User: The target is a ParA family protein from Vibrionaceae. What is its site like, and how does this 92-residue minibinder sit there?

Target: MKTKIISAANQKGGVGKTTTLVNLGSELARKRKVLVIDLDPQGNCSKTLTGQRDFKFEETVAALFDKPKVVSIVDLIQPAQLNGNSIENLYVVPADVQLSRVIETSLTKINRERILEKQLAKLGDTYDFILLDTPPNLSLTTLNAIQASV

Starting binder: SRMLRELLREMVEVMLNPGNVERAFRFLHLLIDVLEKYVKEEGGKEELEEFIERLEEIRENYKGDDASWVQAIELMIQIYTAIYVEAEKNSQ

Predicted structure:
């Protein structure tokens, strides 16, 4: 099957949204190769899947949105863990608070909503599922998640 | 396929009972495996389409407050829809 891109961008219900996405990803990873991309500056998904809340800028999705012609999503992917245990077939691209600044400074460029879509194309069909965790509000990353999951 | 139709009915029964997201996700593996094999067989895409419509009805009619279940059914509808769209493209 081709890679399926699944986004939390339009879900109702706020509480437990990241938890539900992580649980889905962990279950799928038992048989399928799964990439979770954290697109929320709060970084709850990243904390859960790496044990860290703060990262070097160059390790995070913020670097991707800051310089999409230089940064490749391939270089941001790291193995995931849950409660200190490595999860085979589960991978993550982390986010943290630094993403907020990049979102604010990038609002005016044409085609900003397609950055993620173009980057995910570089992966081909390497992953069976790509899960996009987003904040509840509309932002550049929410628009990118919607555009990439159509 | 008789097997695909029976498994889709079983998933509907799972989703009619809100509150156990883990059970729904565990059953998902079996259903994805079956869909990968059988969705392109005669009638398979139509059965999947009817199943997606049934899940959408269950979601639309749900008036409770179990946020995890709501999020789970919406994510699962996206997964099954993506499988359906791929099957449509490949038959064109």

Reply: The site combines hydrophobic target residues (I6, L21, L24, L28, F129), a loop around Q11, and charged residues such as K4, K31 and R32. The binder meets it with helices 2 and 4. All structures and binding effects here are computed, not measured.

User: What does the binder mutation pair F25L/R26L do?

Reply: F25, on helix 2, rests against target T20, N23, L24 and E27, while R26 grazes target E27 and R30. The pair is predicted to weaken binding greatly. L25 keeps only target L24, and binder H29 loses its hydrogen bond to the target backbone. Leucine probably covers too little of this surface.

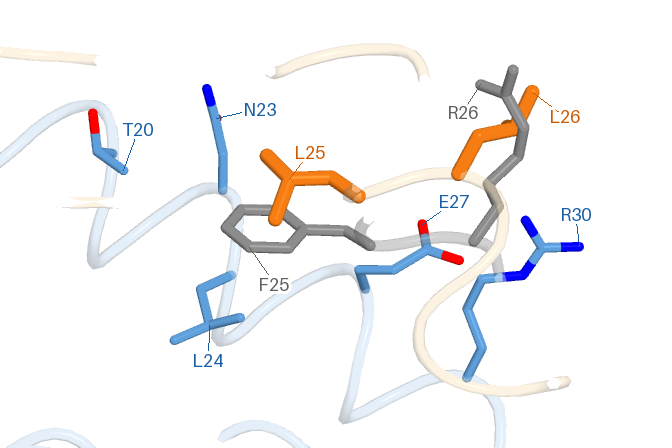
F25L/R26L near target T20, N23, L24, E27 and R30, with old side chains gray, new ones orange and target residues blue. Only one of the repeated predictions is pictured each time, with dashes for its possible hydrogen bonds; the description keeps to bonds found in a majority of the models.

User: And Q71L/Q78L, on helix 4?

Reply: Q71 hydrogen-bonds to target Q11, T20 and the backbone of G13, V15 and K17. Binder Q78 touches target I6 and bonds to the S7 backbone. The variant is far less likely to bind, by the model, and has no reliable placement. Leucine side chains cannot hydrogen-bond, which may matter at either position.

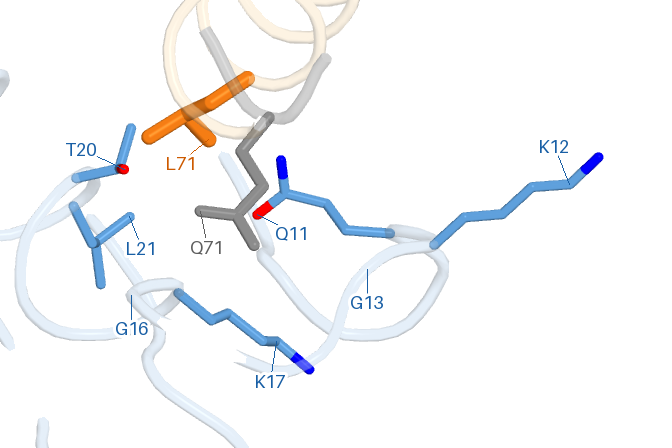
Q71L overlaid on the earlier pose, near target Q11, K17 and T20.

User: What about F25V/A67K?

Reply: F25 spans the target helix from T20 to E27; A67, on binder helix 4, brushes target V15. The result is inferior by the score. V25 reaches only target E27 and K67 finds no lasting partner, suggesting the ring's breadth is missed.

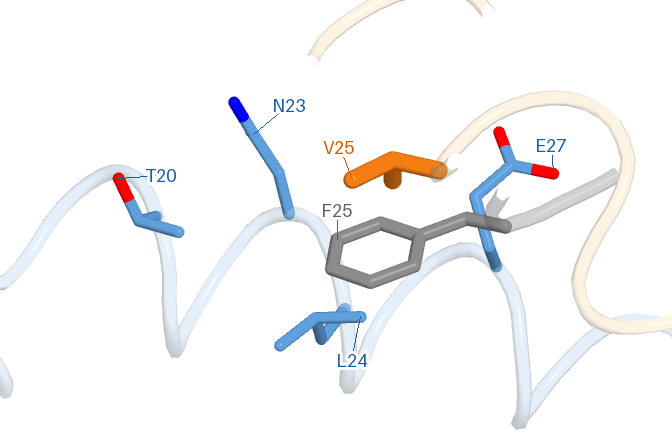
F25V beside target T20, N23, L24 and E27.

User: How does Q71L/L75N fare?

Reply: Q71 bonds to the target loop, and L75, a turn along, nestles against target Q11, L21 and L24. These mutations are predicted to diminish binding sharply. No dependable pose emerges, but polar asparagine plausibly suits those leucines poorly.

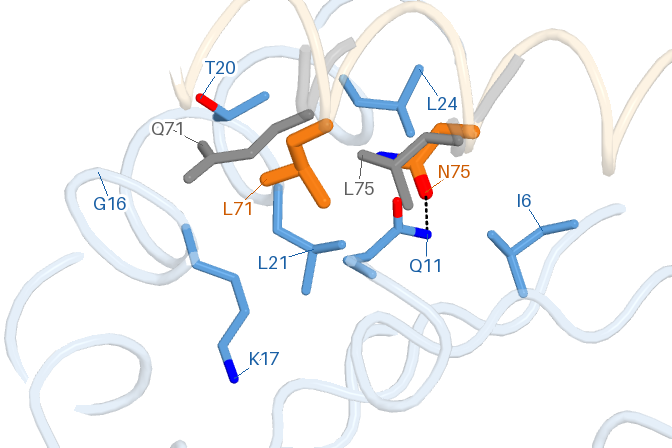
Q71L/L75N near target Q11, K17, L21 and L24.

User: And E74R/Q78A/I83T?

Reply: On helix 4, E74 and Q78 bond to the backbone of target K12 and S7 respectively, and I83 skims target K4. By the model, binding becomes far less likely. The placement is uncertain, so contacts cannot explain it, though alanine gives up glutamine's hydrogen-bonding group.

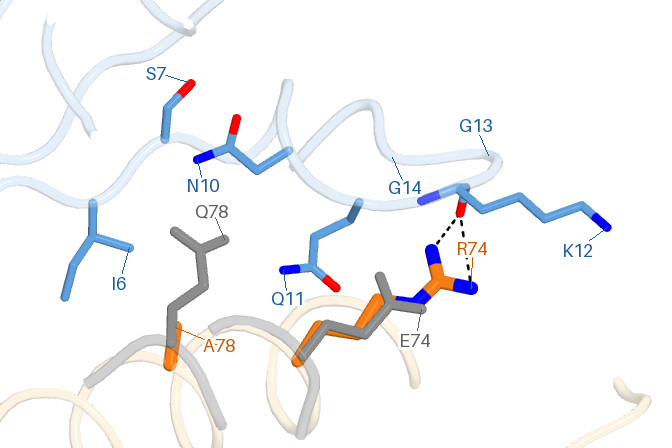
E74R/Q78A near target I6, S7 and K12.

User: What happens with F25L/E86D?

Reply: F25 covers the target helix, while E86, on helix 4, bonds to the target K2 backbone and forms a salt bridge with K4. This round is predicted to weaken binding. L25 retains only target L24, and D86 only the salt bridge, so both replacements may be too small.

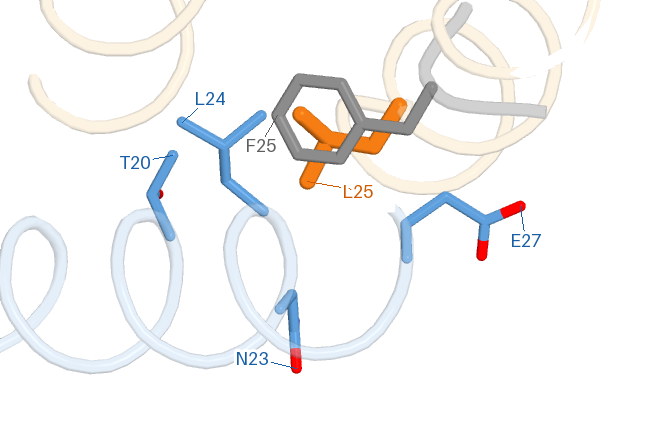
F25L beside target T20, N23, L24 and E27.

User: And I32Q/D33G, on helix 2?

Reply: I32 lies against target R32 and F129, and D33 pairs with the charges of target K31 and R32. The variant is far inferior by the score and cannot be placed reliably. Losing a hydrophobic side chain and an acid could both contribute, and glycine may loosen the helix.

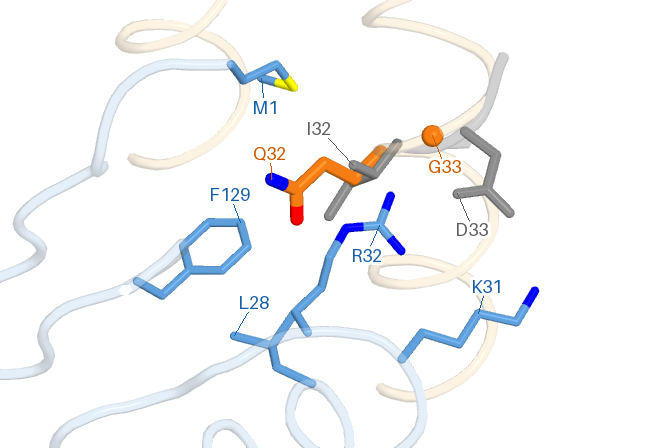
I32Q/D33G overlaid on the earlier pose, near target K31, R32 and F129.

User: What about I32V/R59K/E74V?

Reply: I32 touches target R32 and F129. R59, on helix 3, grazes target K12, whose backbone binder E74 bonds to. The trio is predicted to diminish binding greatly. Without a trustworthy pose, the cause stays open.

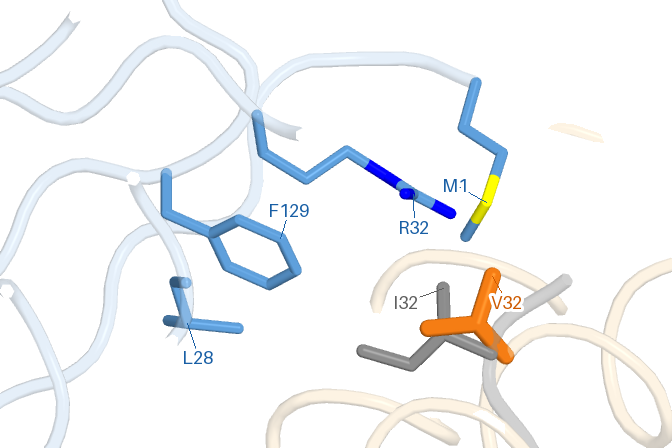
I32V overlaid on the earlier pose, near target R32 and F129.

User: How does R26K/Q71P/L75T do?

Reply: R26 lies at the fringe, Q71 bonds to the target loop, and L75 meets target Q11, L21 and L24. This design is much less likely to bind, by the model. K26 stays peripheral, P71 touches target K17 and T20 without hydrogen bonds, and T75 bonds to target Q11 but loses L21. Reduced hydrophobic contact or helix strain from proline could be responsible.

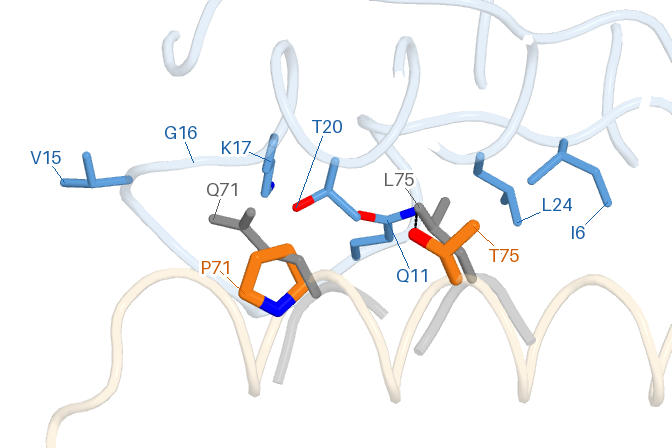
Q71P/L75T near target Q11, K17, T20 and L24.

User: And L28S/E74Q?

Reply: Binder L28, on helix 2, touches the target's own L28, and E74 bonds to the target K12 backbone. The pair is predicted to weaken binding considerably. S28 has no stable contact, and Q74 leans on target Q11 instead. Either lost interaction might account for it.

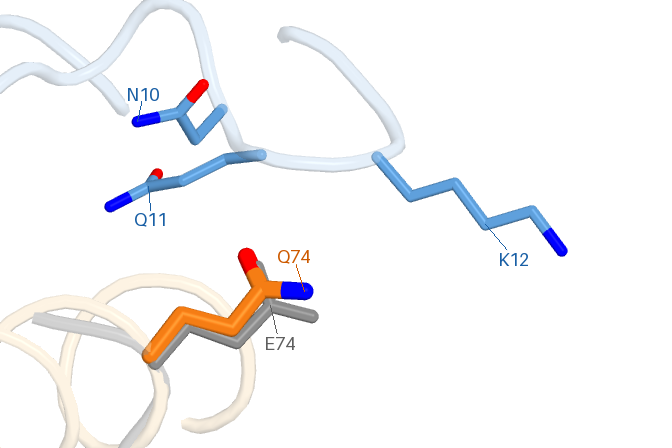
E74Q beside target N10, Q11 and K12.

User: What does Q71M/E74S do?

Reply: Both original residues hydrogen-bond to the target loop's backbone, Q71 at G13, V15 and neighbouring K17, and E74 at K12. The pair is predicted to strengthen binding and carries forward as the best design so far. M71 lies along target Q11, K17 and T20, while S74 hydrogen-bonds to Q11. Flexible methionine may fit without the cost of burying an amide, though neither mutation is tested alone.

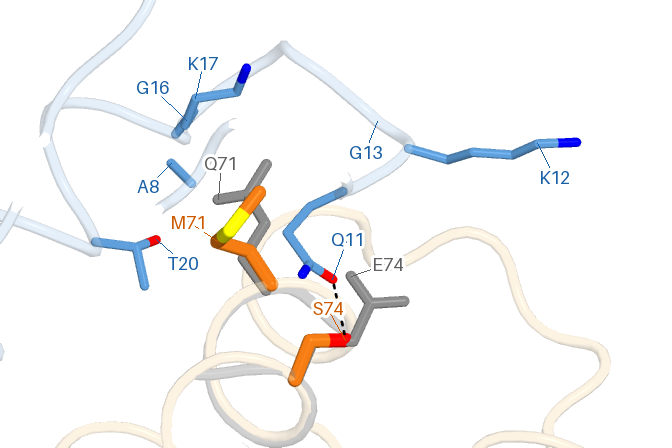
Q71M/E74S near target Q11, K12, K17 and T20.

User: On that design, what about I32Y/E36M/Q78R?

Reply: I32 meets target R32 and F129; E36, also on helix 2, touches target M1 and pairs with R32; Q78 engages target I6 and S7. The variant is far inferior by the score, with no convincing pose. Crowding by larger side chains and the missing salt bridge are possible causes.

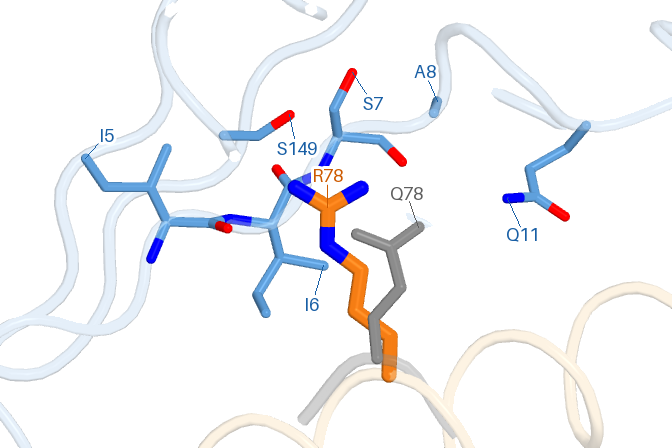
Q78R overlaid on the earlier pose, near target I6, S7 and A8.

User: And E22P/H29V/S68E?

Reply: On helix 2, E22 has no regular partner, while H29 touches target E27, L28 and K31 and bonds to the E27 backbone. S68, on helix 4, skims target V15, G16 and T20. The trio is predicted to boost binding and joins Q71M/E74S in the best design so far. V29 keeps the same neighbours without the hydrogen bond, P22 makes no steady contact, and E68 only brushes target T20 and N23. The contacts do not explain the gain.

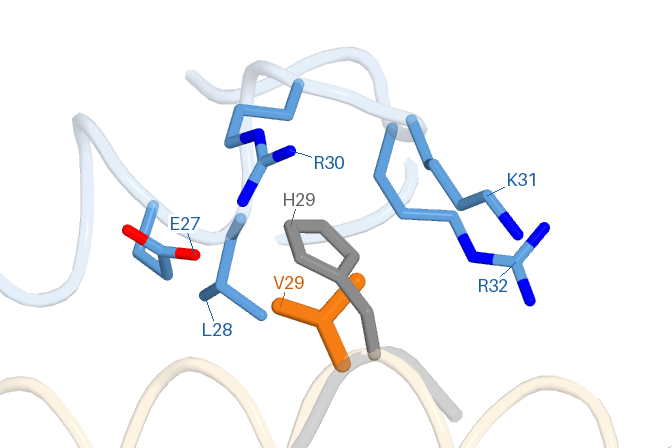
H29V beside target E27, L28 and K31.

User: What does M71S/S74F/I79V do from there?

Reply: M71 meets target Q11, K17 and T20, S74 bonds to target Q11, and I79, further along helix 4, touches target I6, L24 and F129. Binding is less likely, by the model. S71 keeps only target T20, F74 shifts to target A9 and N10, and V79 loses target L24. The two shortened side chains probably leave gaps.

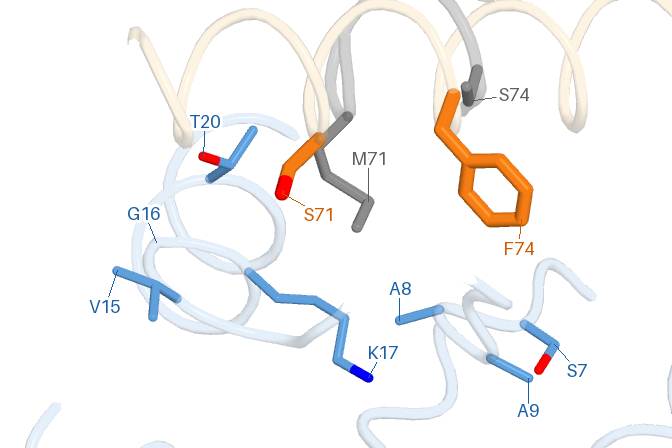
M71S/S74F near target A9, K17 and T20.

User: How about F25T/R26H/V29M?

Reply: All three touch target E27, with F25 also covering target T20, N23 and L24, and V29 target L28 and K31. The set is predicted to diminish binding sharply. H26 gains a hydrogen bond to target E27, but T25 disengages and M29 loses target K31. The missing ring is again a likely contributor.

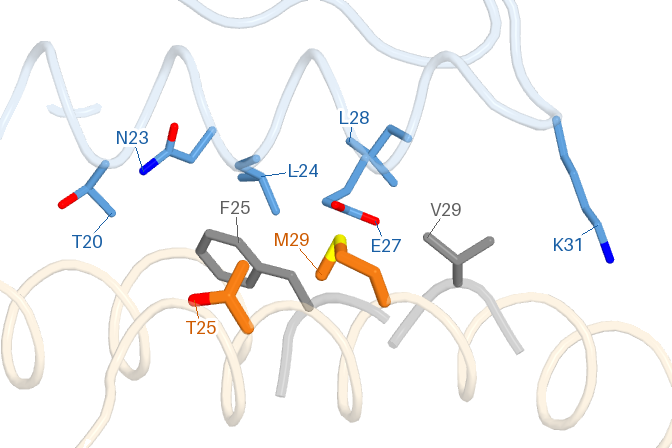
F25T/V29M near target L24, E27, L28 and K31.

User: And I32E/L75V?

Reply: I32 now rests on target F129, and L75 on target L21 and L24. This round is far inferior by the score. E32 gains a salt bridge to target R32, but V75 loses target L21, and binder E86 loses its bonds to target K2 and K4. Valine may be too short, and a charge beside F129 may be costly to bury.

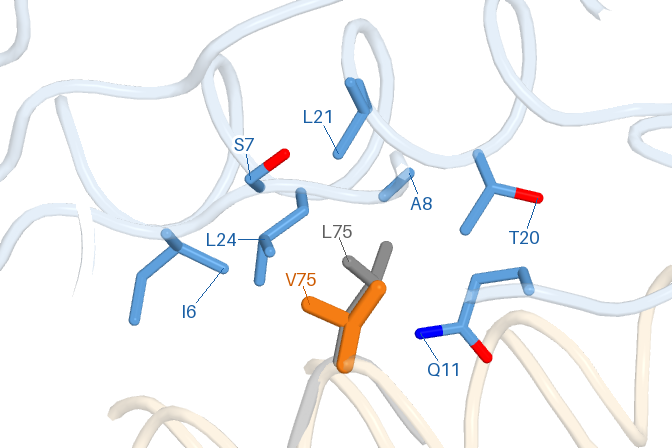
L75V near target I6, L21 and L24.

User: What about S74H/L75I?

Reply: S74 bonds to target Q11, and L75 spans target L21 and L24. The pair is predicted to weaken binding greatly. H74 bonds to the target A9 backbone instead, and I75 keeps only target L24. Isoleucine matches leucine in size but branches earlier, so shape may matter here.

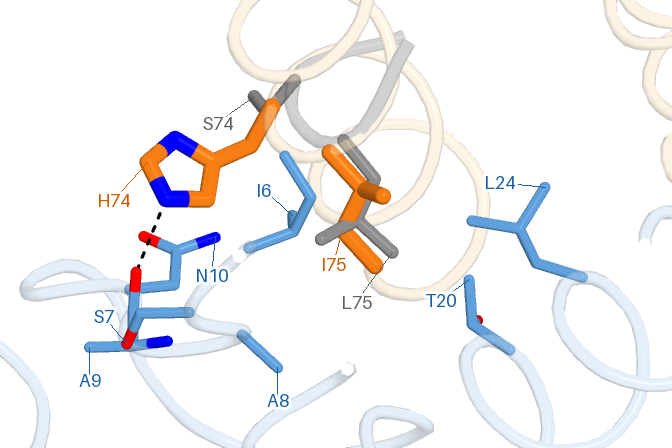
S74H/L75I near target A9, N10 and L24.

User: And F25H/A72I/E86D?

Reply: F25 covers target T20, N23, L24 and E27; A72, on helix 4, grazes target T20; E86 holds target K2 and K4. The variant is far less likely to bind, by the model. H25 loses target T20 and L24, I72 adds little, and D86 hardly reaches its partners. A more polar ring and a shorter acid probably both fit less well.

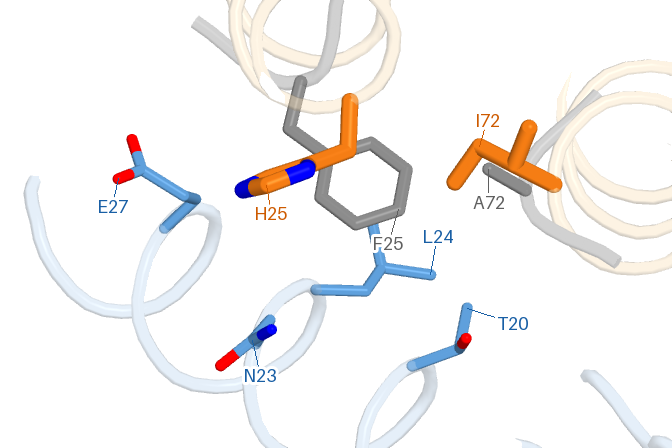
F25H/A72I beside target T20, N23, L24 and E27.

User: Which design is best overall, and what does this target want?

Reply: The best carries E22P/H29V/S68E/Q71M/E74S. It is far superior to the start by the score, and its interface is confidently predicted.

Its sequence: SRMLRELLREMVEVMLNPGNVPRAFRFLVLLIDVLEKYVKEEGGKEELEEFIERLEEIRENYKGDDAEWVMAISLMIQIYTAIYVEAEKNSQ

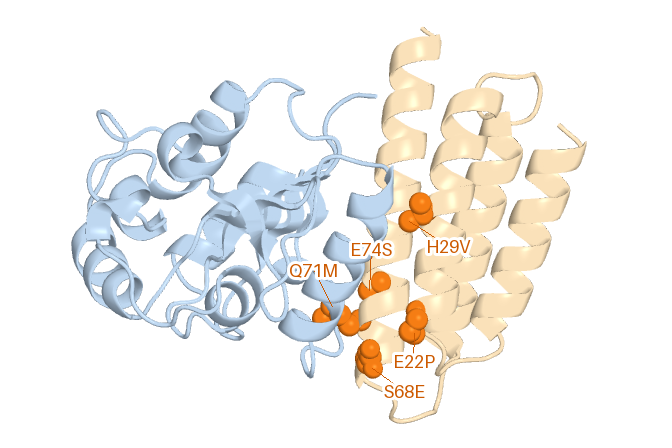
The final complex, with the target pale blue, the binder pale orange and side chains that differ from the start as orange spheres.

Because mutations come in groups, preferences at single positions are inferences. The predictions favor a hydrophobic centre on the binder: a broad phenylalanine at 25 across the target helix, leucine at 75 reaching target L21 and L24, and isoleucines at 32 and 79 against target F129. Near target Q11, they favor methionine at 71 together with a small hydrogen-bonding serine at 74, and valine is accommodated at 29.

Around that centre, they favor keeping binder Q78 for the target S7 backbone, D33 and E36 for the basic patch at target K31 and R32, and the full reach of E86 for target K2 and K4. They argue against combinations that put smaller or more polar residues at 25, polar or beta-branched ones at 75, or bulky rings at 74, or that remove or shorten those acids.